Designing a minibinder against the mRNA interferase YafO

A histidine on a loop marks the binding site on YafO, an mRNA interferase from Pseudomonadaceae. The site also includes hydrophobic strand residues, several loop prolines and a helix bearing two acidic side chains. All structures and outcomes described here were computed, and none was measured in an assay.

Target sequence: MQYAKILVTPEFMELPTWYELFVDFYNFKVCGDHPAYWGRDATLYQKPLGKVQLTDSPAVLQRWEKISDPFYRKVKISEGEHDLWLLYAYDALTNCYLMLNVFGPNAHEHPKFQAYVRELQDKIVQPWIKGRYGAAFEPPEDYEP

Starting binder: GKIDKERVYIFLRLTLMYIPKYMDPDSPDANELKALVDKIKEGITEKDVEKLKEKVREVKRKR

Modelled complex:
Amino acid sequence: MQYAKILVTPEFMELPTWYELFVDFYNFKVCGDHPAYWGRDATLYQKPLGKVQLTDSPAVLQRWEKISDPFYRKVKISEGEHDLWLLYAYDALTNCYLMLNVFGPNAHEHPKFQAYVRELQDKIVQPWIKGRYGAAFEPPEDYEP
Amino acid sequence: GKIDKERVYIFLRLTLMYIPKYMDPDSPDANELKALVDKIKEGITEKDVEKLKEKVREVKRKR
């Protein structure tokens, strides 16, 4: 298992730019190429979830251009309107990532985050870890818009 | 599919985030996408959201 496998949920594929996010995530996790417009990648305390900091703010993106280590590319509390998380799960036993959603705005302080994550864990992530979805989350090989 | 307001706002933000990556930000297509995003921010309708989705697909096909 030298290379990670990147999977997607149907809900993730409803995002208008899901494929571009998927390609960038693949390049990040498989090839080690951190996209320039992506911020900090971190695990969440609710295992096995992780998140990548995203933003639609040109000012934040300009600030991040001056930060060479993506670990420090974050948003400020005052920038909550532009605070978005790319949510994923990672299964270390199979070396698979499952792309779940983009959550926000105000992701750090969103009042519904805990309830959303509990539902996501119960209905998607834990059953997926247990193998109950089989190949259902394989991305289409020949996706065209 | 019915799209809730929070989901629509995520669509708008992702659209704005990807414009400079995939097109000339001063092009007519980029300006049309920005205008659709601005219109939807003023009042969400299913018609305008579907129009945004179709415009995004159209721009992707030109690449």

The 63-residue binder met the target mainly through helix 1, with further contacts from helix 3 and its final residue. Each variant was made from the running best, initially the starting binder, and compared with it. Mutations always refer to the binder.

Variant 1. R61W replaced a helix 3 arginine that only grazed target P145. The variant ranked better and became the running best. The tryptophan packed against and hydrogen-bonded to target E20, while binder V56 reached target P16 and T17. This added contact probably outweighed the loss of binder K60's salt bridge to E20.

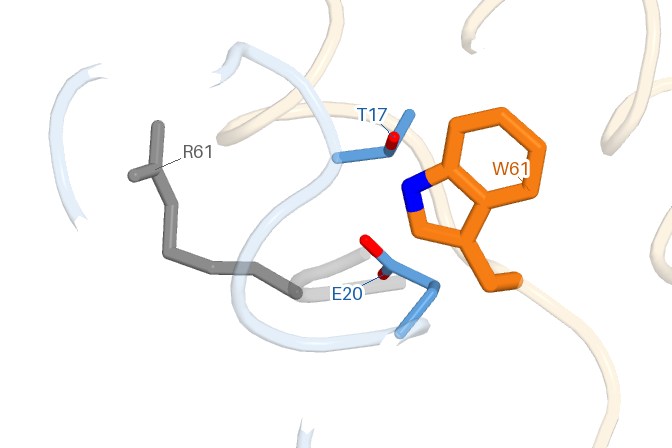
R61W near target T17 and E20, with the old binder overlaid on the new pose; close-ups show the old side chain in gray, the new in orange and target residues in blue. Throughout, dashed lines are the polar contacts of just the one model drawn; only those that persist from model to model count as bonds in the text.

Variant 2. K21Y changed a helix 1 lysine that lay against target Y37. The predicted effect was neutral, and the running best stood. Tyrosine packed on the same residue, apparently exchanging one contact for an equivalent one.

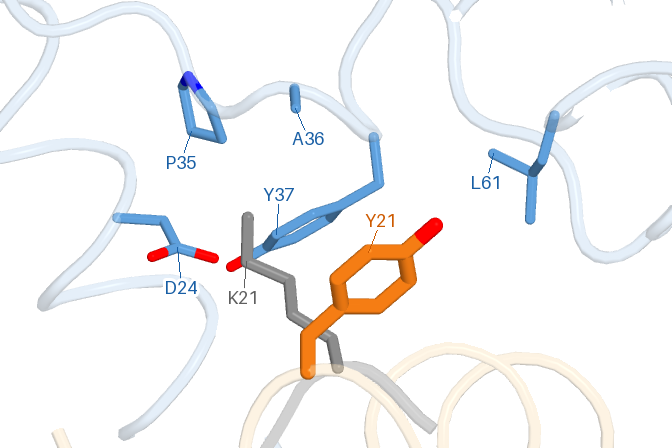
K21Y with target D24, P35, A36, Y37 and L61.

Variant 3. I10Y and M17F placed aromatic rings on helix 1, where I10 had packed on target V102 and G104 and M17 had brushed Y37 and T55. The variant ranked worse and was dropped. It had no reliable pose, perhaps because one or both rings were too bulky.

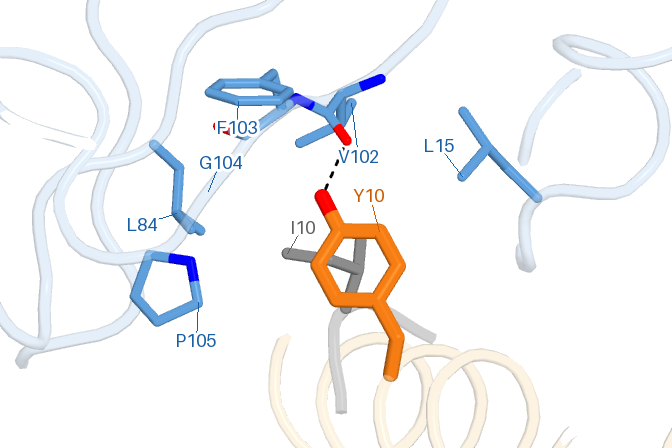
I10Y with target L15, L84, V102, F103, G104 and P105.

Variant 4. Y9F, in helix 1, was combined with W61R. Y9 had touched target P105 and hydrogen-bonded to the E81 backbone, while W61 had engaged E20. The pair was predicted to weaken binding and was not kept. Neither new residue held a steady contact, and binder V56 left target P16 and T17. Either lost hydrogen bond could have contributed.

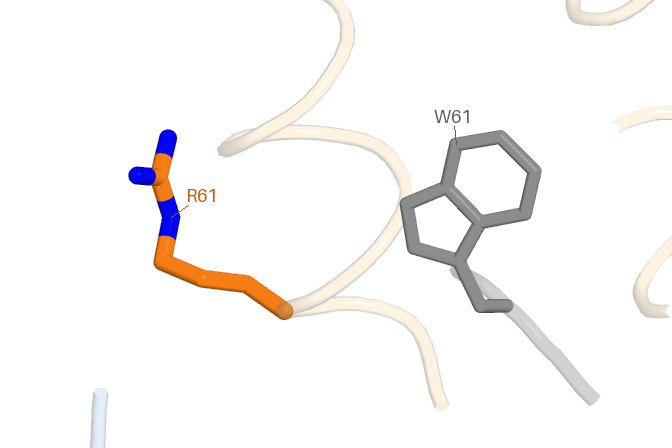
W61R, with the old binder overlaid on the new pose and no target residue near enough to draw.

Variant 5. M17T shortened the methionine that skimmed target Y37 and T55, and W61K removed the ring lying on E20. By the model, this variant was much less likely to bind, and it was discarded. No dependable pose emerged. Threonine's poor helix propensity and the missing ring were both plausible causes.

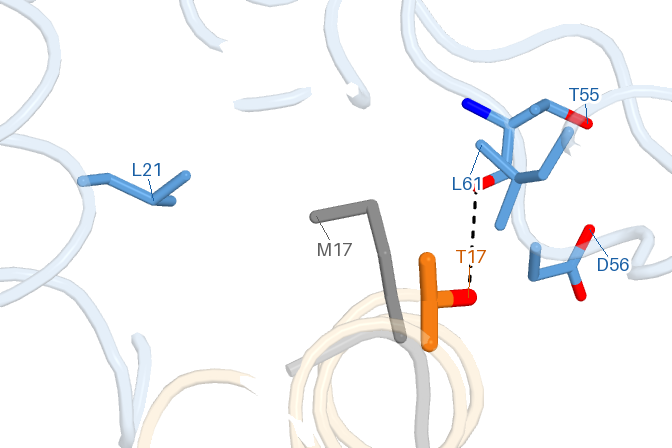
M17T with target L21, T55, D56 and L61.

Variant 6. R7Y and L14S both altered helix 1. R7 had touched target L15 and hydrogen-bonded to N101 and the E11 backbone; L14 had packed on L15, L21 and V102. The variant ranked far worse and was set aside. The model could not place it with confidence, possibly because serine left a hydrophobic patch uncovered, although R7Y may also have mattered.

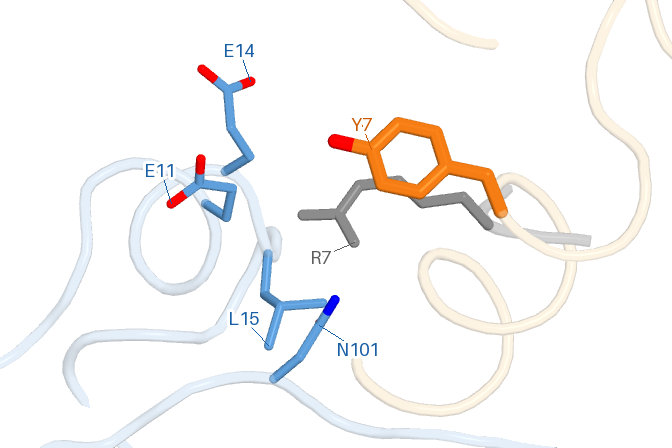
R7Y with target E11, E14, L15 and N101.

Variant 7. L12M and R13I changed neighbors in helix 1. L12 had no steady target contact, whereas R13 packed on target D56 and L84, formed salt bridges with D56 and E81, and hydrogen-bonded to H82. The pair was predicted to stabilize the complex and entered the running best. M12 made no steady contact either. I13 kept the packing without the polar bonds, and binder I10 and L14 also reached target L84. Closer hydrophobic packing may have repaid the lost salt bridges, though neither mutation was tested alone.

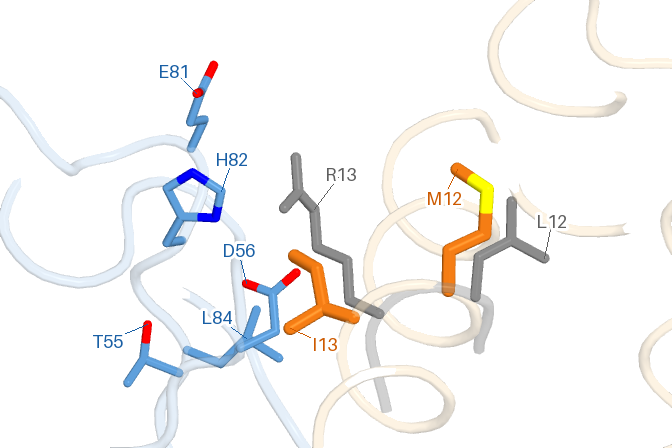
R13I and L12M with target T55, D56, E81, H82 and L84.

Variant 8. Y22F removed the hydroxyl from a helix 1 tyrosine that packed on target E20 and D24 and hydrogen-bonded to D24. The predicted effect was negative, so tyrosine stayed. Phenylalanine retained only the E20 contact, and binder R63 lost its own packing on E20. The hydroxyl evidently suited this acidic surface.

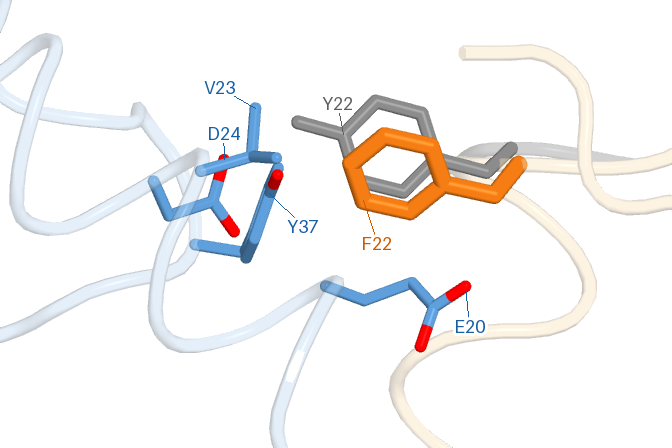
Y22F with target E20, V23, D24 and Y37.

Variant 9. L14S was now tried alone, on a leucine touching target L15, L21, L84 and V102. It was predicted to destabilize the complex severely and was rejected. No credible pose remained. A small polar side chain presumably could not cover these nonpolar residues, which could also account for variant 6.

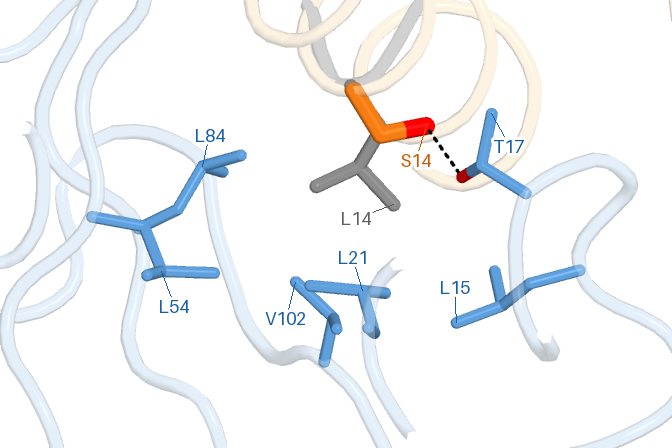
L14S with target L15, T17, L21, L54, L84 and V102.

Variant 10. Y9F and Y18H changed two helix 1 tyrosines. Y9 had rested on target P105, and Y18 had spanned E20, L21 and D24, hydrogen-bonding to the last. The variant ranked far worse and was not retained. Its placement was uncertain. Histidine may have been too small to span the target helix, but Y9F could have shared the blame.

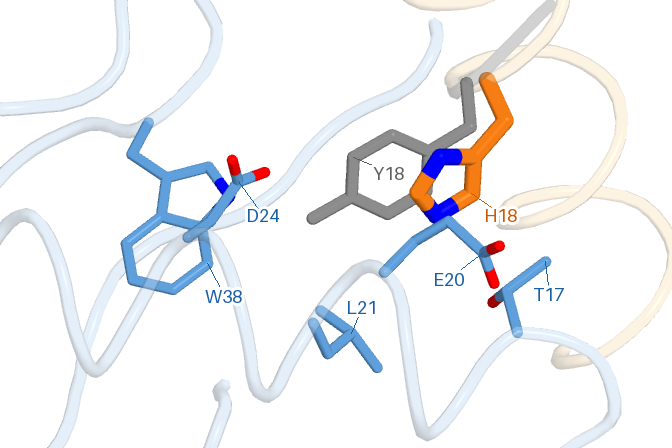
Y18H, overlaid on the earlier design's pose, with target T17, E20, L21, D24 and W38.

Variant 11. F11M replaced a helix 1 ring lying on target L15 and P16, while W61R again removed the tryptophan from E20. The predicted effect was strongly positive, and both mutations were carried forward. M11 touched P16 and R61 touched P145. Binder K60 regained its E20 salt bridge and a hydrogen bond to the P16 backbone, and binder L16 reached target D56, although Y18 lost its contacts with L21 and D24. Since tryptophan had beaten arginine in variant 1, its value seemed to depend on context. A slimmer residue 11 may have let helix 3 settle differently.

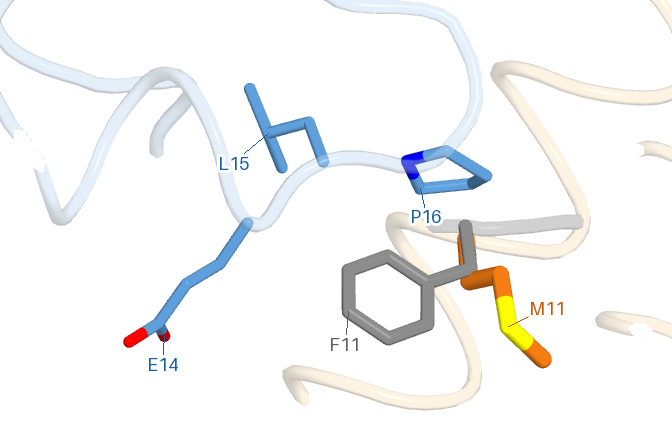
F11M with target E14, L15 and P16.

Variant 12. R7I and M11I introduced two isoleucines into helix 1, where R7 had hydrogen-bonded to target N101 and M11 had packed on P16. The pair was predicted to strengthen binding and joined the running best. I11 stayed on P16, I7 had no steady partner, and binder L14 lost touch with target L21. The contacts did not explain the gain.

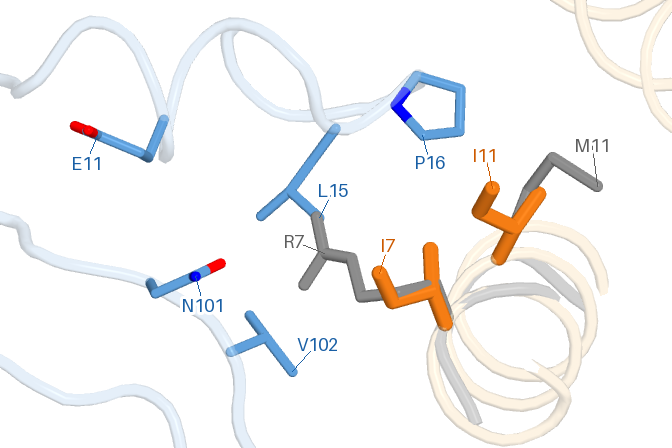
R7I and M11I with target E11, L15, P16, N101 and V102.

Variant 13. L14M and L16M replaced helix 1 leucines that packed on target L15 and D56, respectively. The variant ranked worse, and both leucines were kept. M14 reached target T17, L21 and V102 as well as L15, but M16 barely met D56 and binder I10 lost L84. The wider reach may not have offset looser packing nearby and methionine's greater flexibility.

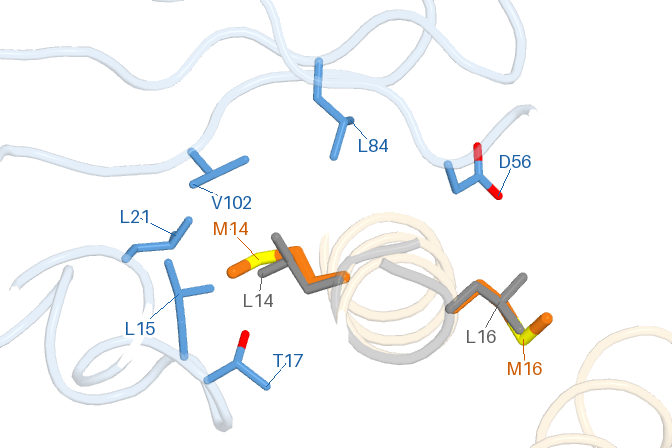
L14M and L16M with target L15, T17, L21, D56, L84 and V102.

Variant 14. Y18N changed only the tyrosine lying on target T17 and E20. The model judged the variant far less likely to bind, and it was dropped. It yielded no trustworthy pose. As with histidine in variant 10, a smaller polar residue probably could not replace the broad tyrosine ring.

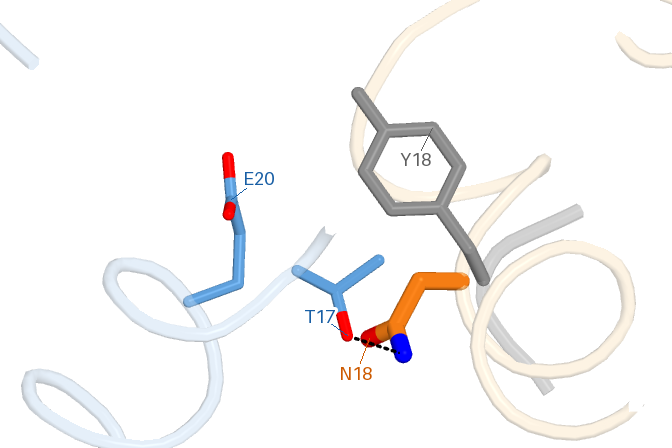
Y18N with target T17 and E20.

Variant 15. K60S shortened a helix 3 lysine that packed on target E20 and P145, formed a salt bridge with E20, and hydrogen-bonded to Y143 and the P16 backbone. Binding was predicted to weaken, so lysine remained. Serine still touched P145 and hydrogen-bonded to E20, and binder Y22 regained its bond to target D24. Serine, however, lacked the charge and reach that had apparently let lysine link several partners.

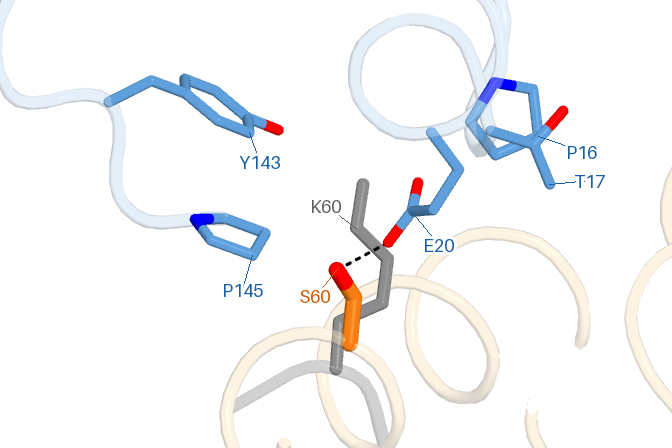
K60S with target P16, T17, E20, Y143 and P145.

Variant 16. L14F enlarged the residue on target L15, and Y22L removed the ring on E20. The predicted effect was strongly negative, and neither mutation was kept. The model found no convincing pose. Phenylalanine may have crowded the hydrophobic patch, while leucine lacked the hydroxyl that had seemed useful in variant 8.

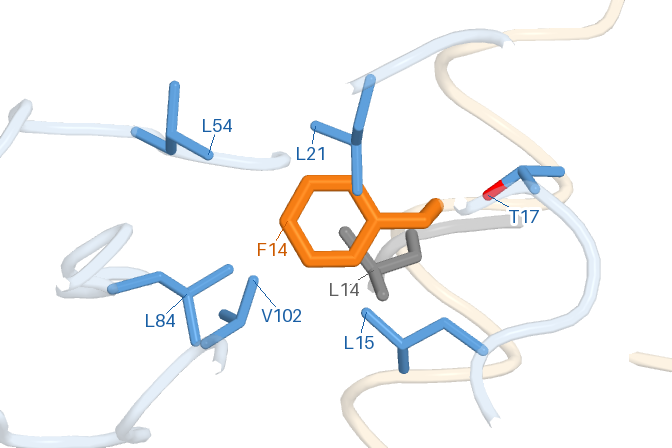
L14F with target L15, T17, L21, L54, L84 and V102.

Variant 17. E6M replaced a helix 1 glutamate that packed on target P105 and H110 and hydrogen-bonded to the histidine. V56E changed the helix 3 valine on target P16. The variant ranked far worse and was discarded. With no reliable pose, the cause was unresolved: methionine could not reproduce the hydrogen bond, and E56 would have put a charge against a nonpolar ring.

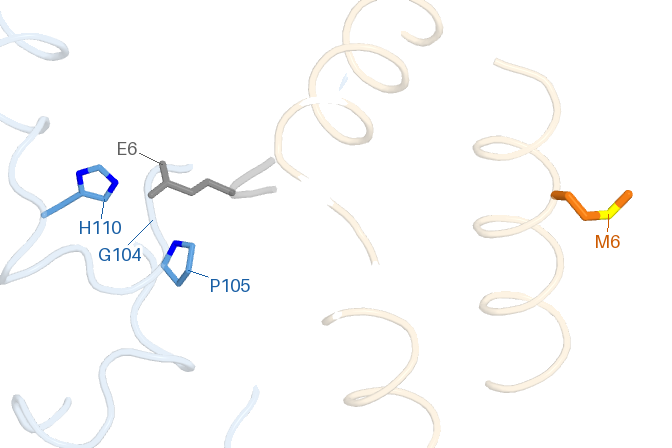
E6M, overlaid on the earlier design's pose, with target G104, P105 and H110.

Variant 18. E6G removed the side chain contacting target P105 and H110, while I13R restored arginine where isoleucine had packed on D56 and L84. The pair was predicted to destabilize the complex greatly and was not adopted. The binder took a different pose, with G6 grazing target Y37 and L61, and R13 forming a salt bridge with D56 but missing L84. Losing the histidine contact or the L84 packing may have allowed the shift.

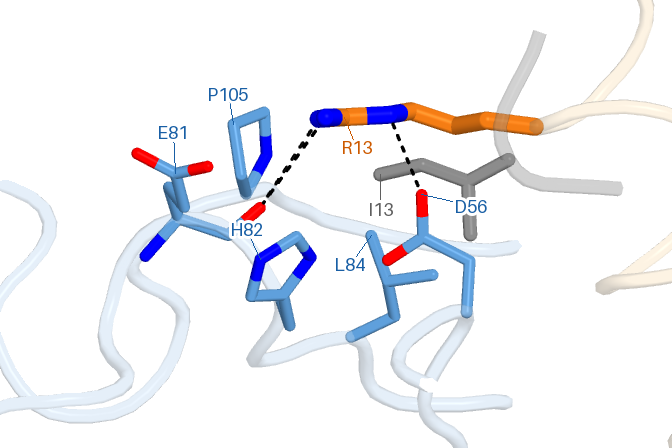
I13R with target D56, E81, H82, L84 and P105.

Variant 19. E6L and Y9K replaced the two residues lying on target P105, of which E6 also bonded to H110. By the model, binding became much less likely, and the running best stood. No secure pose was found. All three replacements of E6 had fared badly, suggesting a role for its hydrogen bond, but each had come with a second mutation.

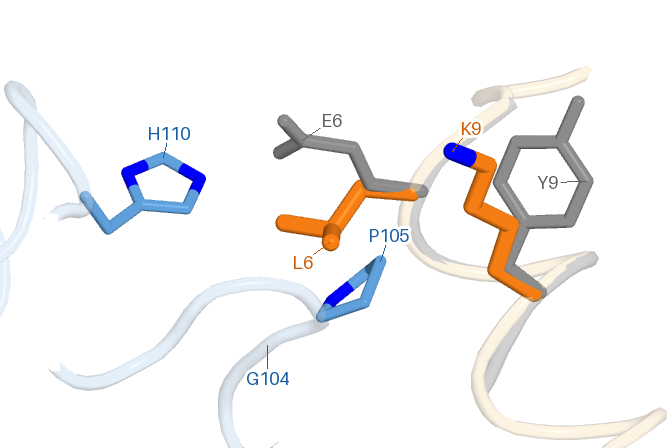
E6L and Y9K, overlaid on the earlier design's pose, with target G104, P105 and H110.

The best design overall was variant 12, which carried R7I, F11I, L12M and R13I, with position 61 back to arginine. It ranked far better than the starting binder and had a confidently predicted interface.

Final binder: GKIDKEIVYIIMILTLMYIPKYMDPDSPDANELKALVDKIKEGITEKDVEKLKEKVREVKRKR

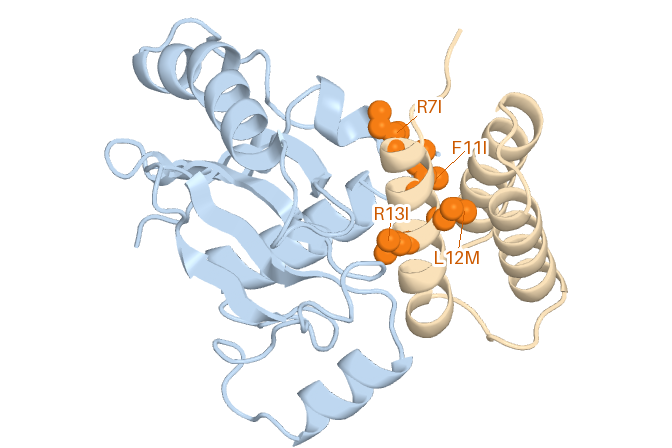
The final complex, with the target in pale blue, the binder in pale orange and side chains differing from the start as orange spheres.

Against this target, the predictions favor an aliphatic core on binder helix 1: I10 on target L84 and V102 through G104, I11 on P16, I13 on D56 and L84, L14 on L15, and M17 on L54 through D56. Around it they favor tyrosines at 18 and 22 against target E20, and a long, positively charged residue at 60 linking P16, E20 and Y143. Binder E6 at target H110, Y9 on P105 and V56 on P16 appear worth keeping, though none was changed alone. Position 21 accepted lysine or tyrosine, and the preference at 61 depended on context.

The clearest changes to avoid are small polar residues at 14 and 18, a short side chain at 60 and loss of the hydroxyl at 22. Paired mutations also caution against aromatic rings at 10, 14 and 17, and against assuming that a salt bridge at 13 will outperform hydrophobic packing.